# Reading a minibinder's interface with a Xanthomonadales secreted protein

The target is a secreted protein from Xanthomonadales, or possibly one domain of it: MATIDSFVPAGSKALDTQRGDLTGAGHSDALVVISPPATGNEKLGEGQPRRVLLLTQNADGSVQKAAENNRIVPCARCGGLAGDPYAFSRVQPGQFTISISGGSRERWADDFTFKYSADKQTWLLDKVVRDLSDTETEQHNTLELTDKDFGTVTFQDFDPVTLKKVAALDEAGAQKQN

The starting design is a 76-residue minibinder: MEYPKIYEFEVEYKGKLYPILAEIDEDNEATITIEGGDDLPVDILIVDLDNPDDIGDVPRFLFYKIMKAIRRLQNQ

The site lies mostly on the target's strands. Target A87, F88 and A109 offer a nonpolar patch, surrounded by acidic D84, D111, D131 and E138 and basic R90 and R107. The binder lays a helix across it, with loop residues reaching the edges.

All structures and outcomes here come from computing and comparing predicted complexes, not from measurement. Each variant adds one binder mutation to the current lead, the best design so far.

## 1. R60Y

Binder R60, on the helix, forms salt bridges with target D111 and D131. With R60Y, predicted association is strongly disfavored relative to the starting design. No reliable pose emerges, probably because a neutral ring cannot replace a positive charge beside these carboxylates.

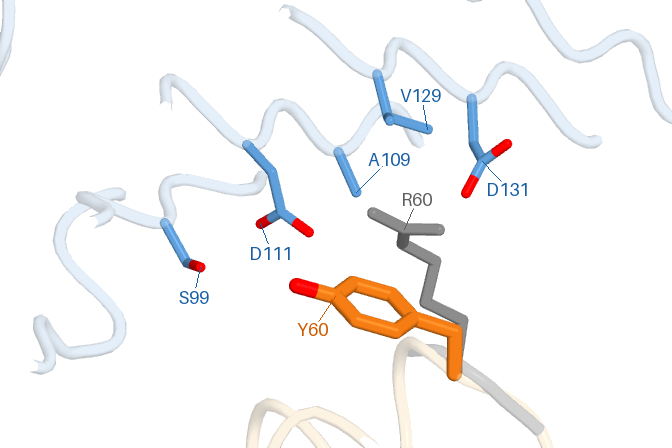
R60Y overlaid on the earlier pose near target D111 and D131, with the old side chain gray, the new one orange and target residues blue. These views use one predicted model apiece and draw its polar contacts as dashes; the discussion ignores those that don't recur across predictions.

## 2. K65Q

Binder K65, also on the helix, sits close to the positively charged target R107. The predicted affinity conferred by K65Q far exceeds that of the starting design, and this variant becomes the current lead. Q65 hydrogen-bonds to target S101, while neighboring contacts rearrange. The gain likely comes from exchanging charge repulsion for a polar contact.

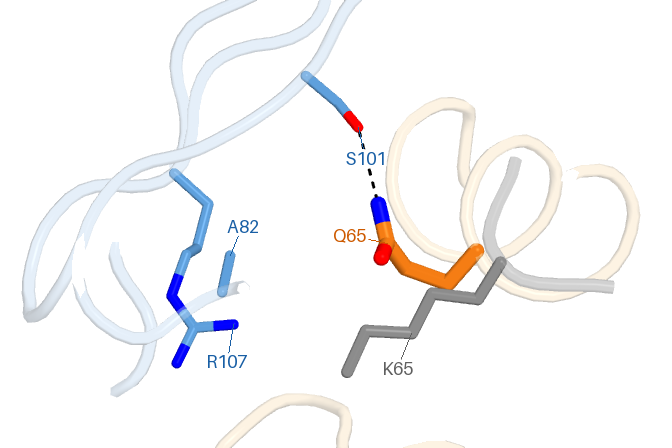
K65Q with target A82, S101 and R107.

## 3. R71Y

R71Y replaces a helix arginine that lies against target F88 and hydrogen-bonds to target Q18 and the S89 backbone. The predicted outcome for binding is a steep decline. Tyrosine keeps the packing but neither hydrogen bond, suggesting that covering F88 is only part of this position's job.

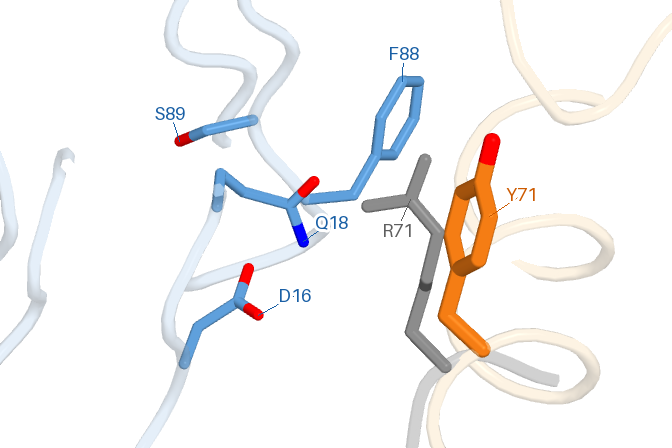
R71Y with target Q18, F88 and S89.

## 4. K68Y

From the helix, binder K68 touches target A87 and hydrogen-bonds to the target's D84 backbone. For the binder carrying K68Y, modelled association is heavily disfavored against the current lead. The binder cannot be placed with confidence; a rigid ring may fit poorly where slender lysine reaches the loop.

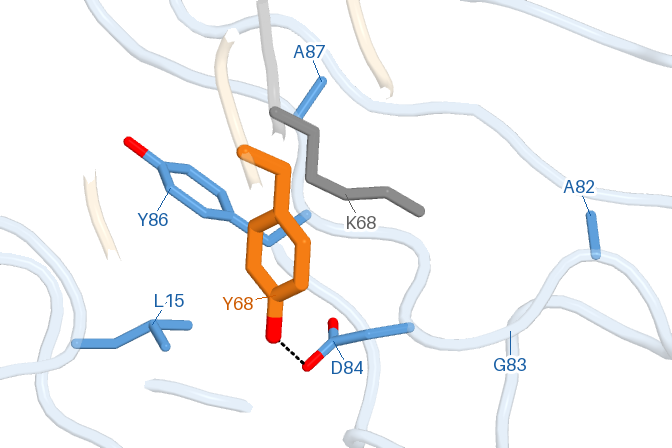
K68Y with target D84, Y86 and A87.

## 5. F61I

The binder's helix sets F61 against target A82, S101, G102 and R107. The expected affinity with F61I trails that of the current lead. Isoleucine retains only the R107 contact, presumably because its short, branched side chain spans less surface.

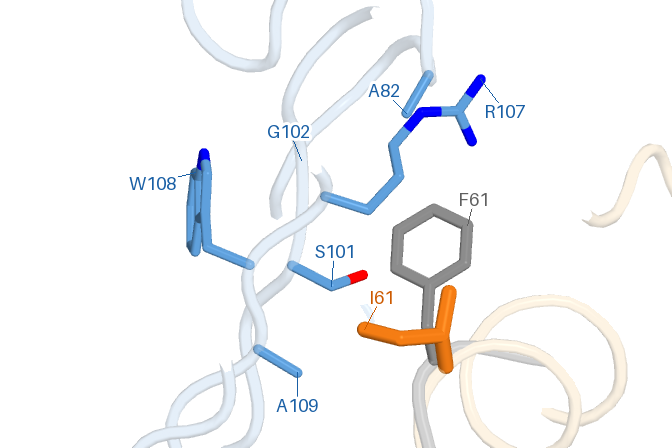
F61I with target A82, S101, G102 and R107.

## 6. F61W

F61W changes the same phenylalanine, still resting on target A82, S101, G102 and R107. Predicted binding improves, making this the current lead. W61 contacts target A82, R107 and W108 and hydrogen-bonds to the G102 backbone. A broader aromatic face plausibly suits R107, since arginine interacts well with electron-rich rings.

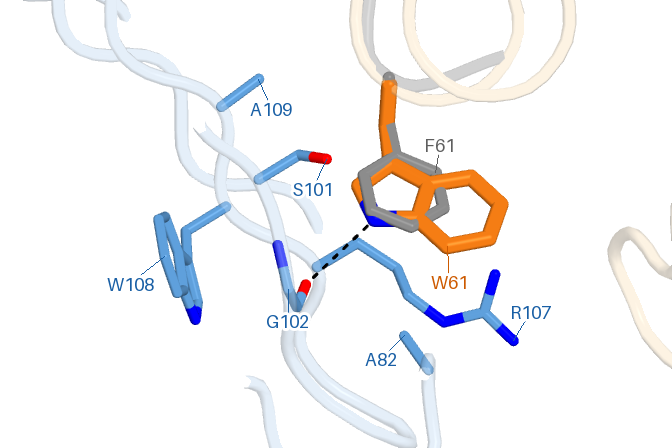
F61W with target A82, G102, R107 and W108.

## 7. Y64E

Binder Y64 projects from the helix onto target A87, F88, S99, S101 and A109, and hydrogen-bonds to target D111. With Y64E, computed association is far less favorable than for the current lead. There is no dependable pose to inspect, but glutamate removes the ring and would bring a negative charge toward D111, both likely penalties.

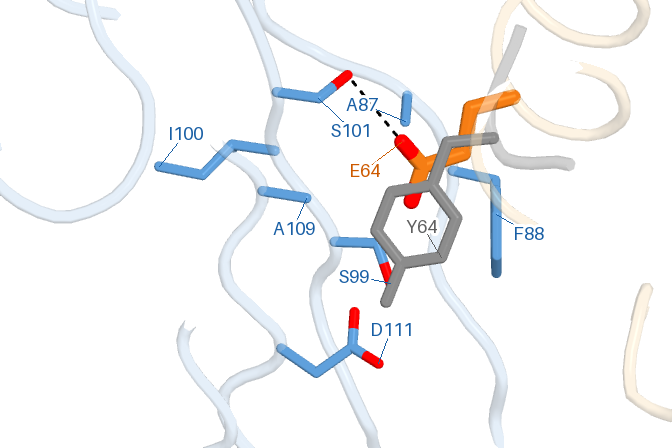
Y64E with target A87, F88, A109 and D111.

## 8. R72F

Binder R72, late in the helix, forms a salt bridge with target D84 and hydrogen bonds to the target backbone at Y86 and A87. The affinity predicted for R72F falls below the current lead's. Phenylalanine finds no lasting contact, consistent with its lack of charge and hydrogen-bond donors.

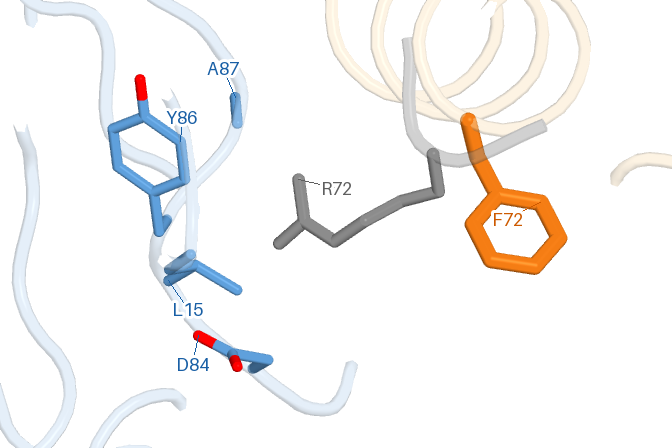
R72F with target L15, D84, Y86 and A87.

## 9. Y64R

Y64R replaces the tyrosine that covers the target's nonpolar patch and bonds to its D111. The modelled result is a decline in binding. Arginine forms a salt bridge with target D111 and touches A87 and A109, but misses F88, S99 and S101. The charge pair apparently cannot repay the lost packing.

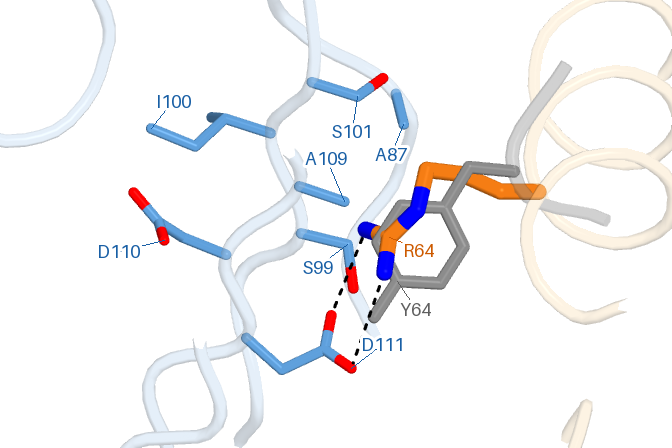
Y64R with target A87, A109 and D111.

## 10. Y64K

Binder Y64 still spans the patch from target F88 to D111. For the Y64K variant, predicted association is disfavored relative to the current lead. Lysine pairs with target D111, hydrogen-bonds to S99 and touches A87, S101 and A109, but not F88. Both positive replacements cost less than glutamate, as a nearby carboxylate would suggest, yet the ring seems to fit best.

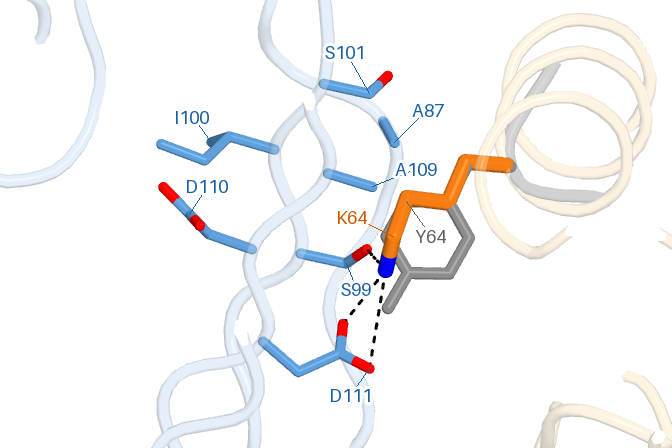
Y64K with target S99, S101, A109 and D111.

## 11. R71K

In the current lead, R71 rests on target F88 and bonds to the target's S89 backbone. The computed affinity with R71K lags far behind, and the pose becomes uncertain. Since the charge is preserved, arginine's reach and flat, hydrogen-bonding guanidinium group are probably what matter.

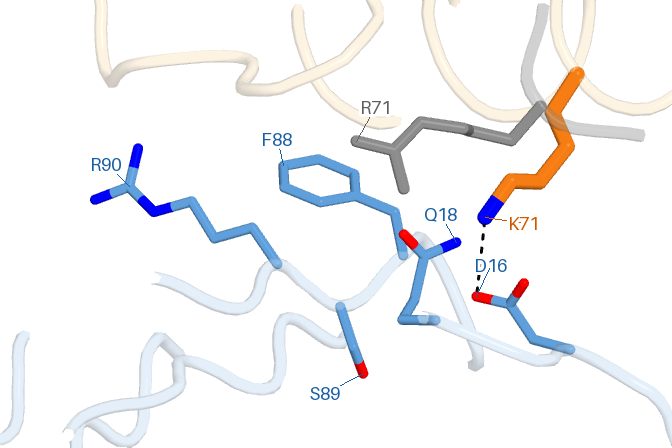
R71K with target Q18, F88 and S89.

## 12. P52A

P52A alters a binder loop residue that contacts target F88 and R90. Predicted binding is essentially unchanged, so the current lead keeps proline. Alanine holds only the F88 contact, while binder N75 gains a hydrogen bond to target D16. The proline ring appears dispensable.

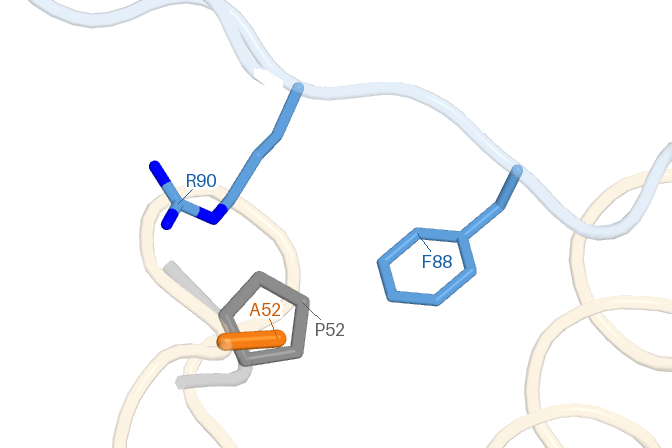
P52A with target F88 and R90.

## 13. W61D

Binder W61 lies against target A82, R107 and W108 and bonds to the G102 backbone. With W61D, expected association is sharply disfavored relative to the current lead. Aspartate makes a salt bridge with target R107, but the binder shifts: its Q65 loses target S101, and its R71 loses target F88 and S89. As with isoleucine, giving up the aromatic face seems costly.

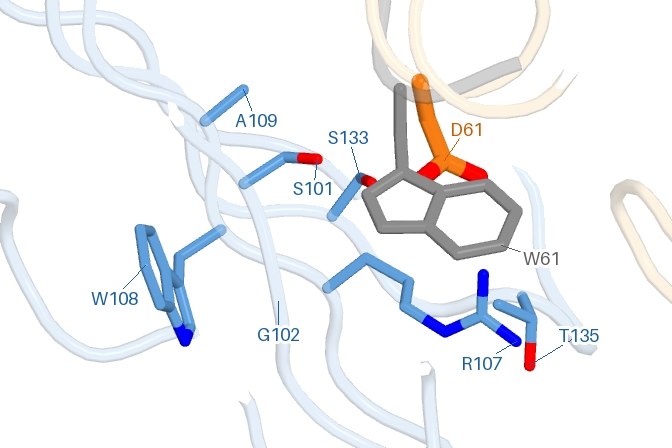
W61D with target S101, G102, R107 and W108.

## 14. R60Y

With K65Q and F61W in place, binder R60 pairs with target D111 and leans on target A109 and D131. The modelled affinity conferred by R60Y falls far short of the current lead's. Again no trustworthy pose results, suggesting that gains elsewhere cannot cover for this arginine.

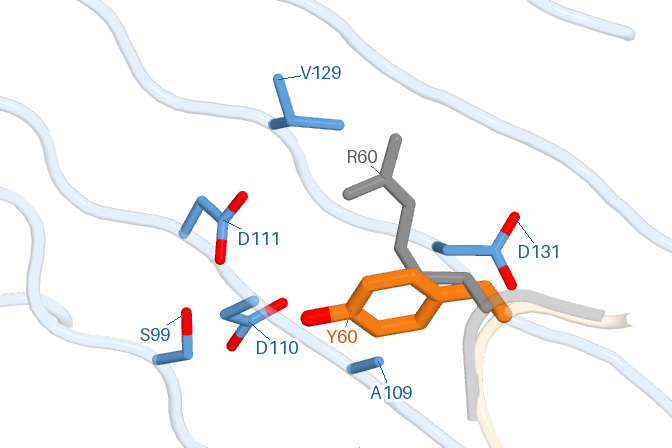
R60Y overlaid on the earlier pose near target A109, D111 and D131.

## 15. I20A

I20A shortens a residue on the binder's second strand that has no consistent target contact. The predicted outcome is improved binding, and this variant becomes the current lead. A20 also stays clear of the target. Binder Y13 gains a hydrogen bond to target E138, and W61 trades target A82 and G102 for T135. An indirect adjustment of the fold is possible, but the contacts do not establish a cause.

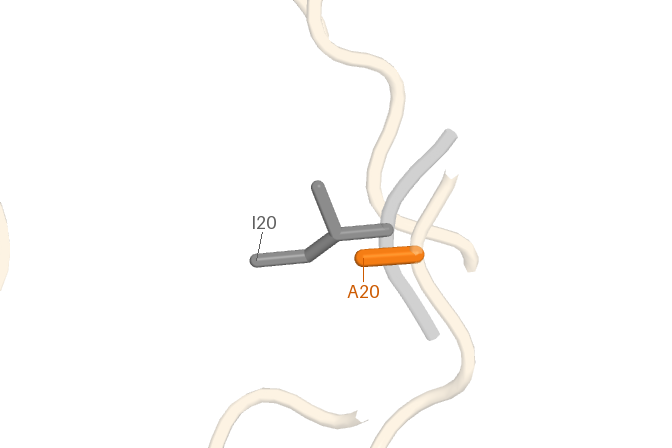
I20A, with no target residue near enough to draw.

## 16. I44L

Binder I44, on the fourth strand, makes no sustained contact with the target. For the binder carrying I44L, predicted association is on par with the current lead, which keeps isoleucine. Leucine adds no contact, as seems reasonable for a conservative swap away from the interface.

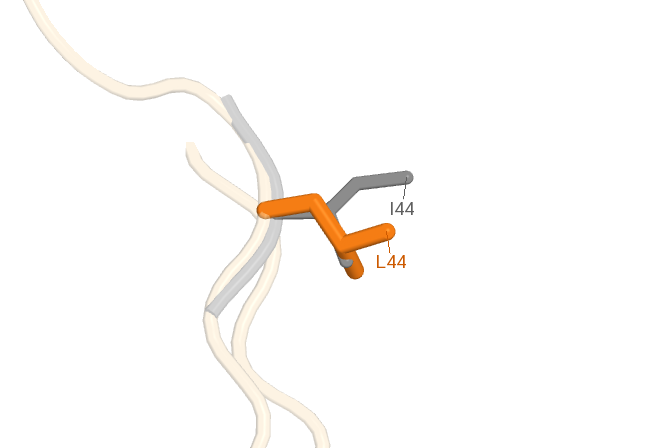
I44L, with no target residue within drawing range.

## 17. R72F

Binder R72 now touches target L15 as well as bonding to target D84 and the Y86 and A87 backbone. The expected affinity with R72F trails the current lead's. Phenylalanine again settles on nothing, not even nonpolar L15, which points to the polar bonds as this position's main contribution.

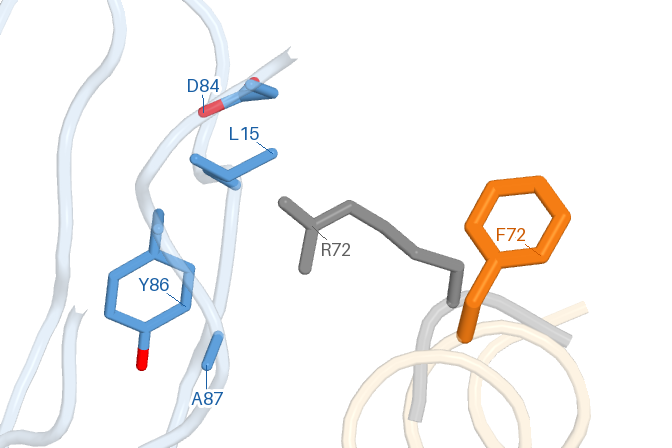
R72F with target L15, D84, Y86 and A87.

## 18. I55F

I55F enlarges a binder loop residue that has no regular partner on the target. Computed binding stays about the same, and the mutation is not kept. The ring finds no partner either, which likely explains the tie.

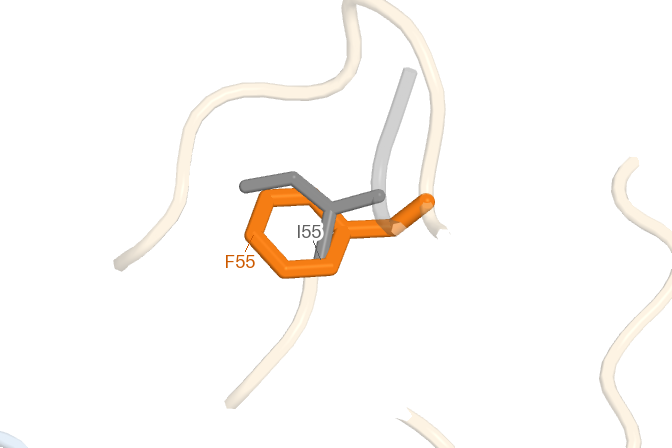
I55F, with no target residue close enough to show.

## What this target wants from a binder

The best design carries K65Q, F61W and I20A. Its interface is confidently modelled, and its predicted binding is far better than the starting design's.

Its sequence is: MEYPKIYEFEVEYKGKLYPALAEIDEDNEATITIEGGDDLPVDILIVDLDNPDDIGDVPRWLFYQIMKAIRRLQNQ

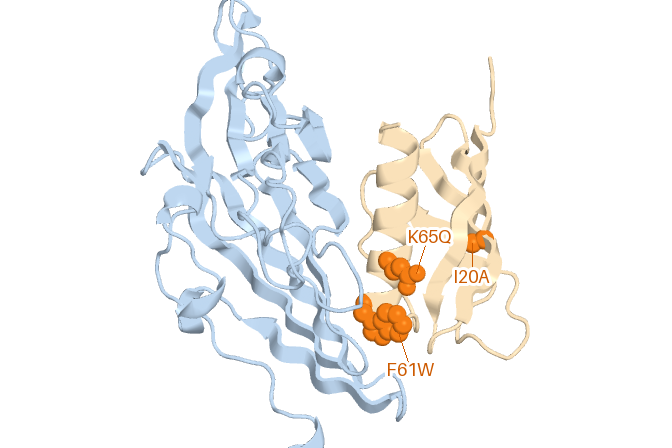
The final complex, with the target pale blue, the binder pale orange and side chains that differ from the start as orange spheres.

The predictions favor a helix with two aromatic anchors: tyrosine at binder position 64, covering the nonpolar patch while bonding to target D111, and a broad ring at 61, tryptophan being the best tried, against target R107. Nearby, position 65 does better with neutral, polar glutamine than with lysine.

They also favor long, basic side chains around those anchors. Binder R60 pairs with target D111, and binder K68 reaches the target's D84 backbone. Binder R71 covers target F88 while bonding to Q18 and the S89 backbone, and binder R72 engages target D84 and the Y86 and A87 backbone.

The changes to avoid, by these predictions, are aromatic rings at those four basic positions, lysine at 65 or 71, charged residues at 64 and smaller, nonaromatic residues at 61. At both anchors, a new salt bridge fails to make up for a lost ring. Binder positions 44, 52 and 55 tolerate the mutations tried, while the preference for alanine at 20 suggests that residues outside the interface also deserve attention.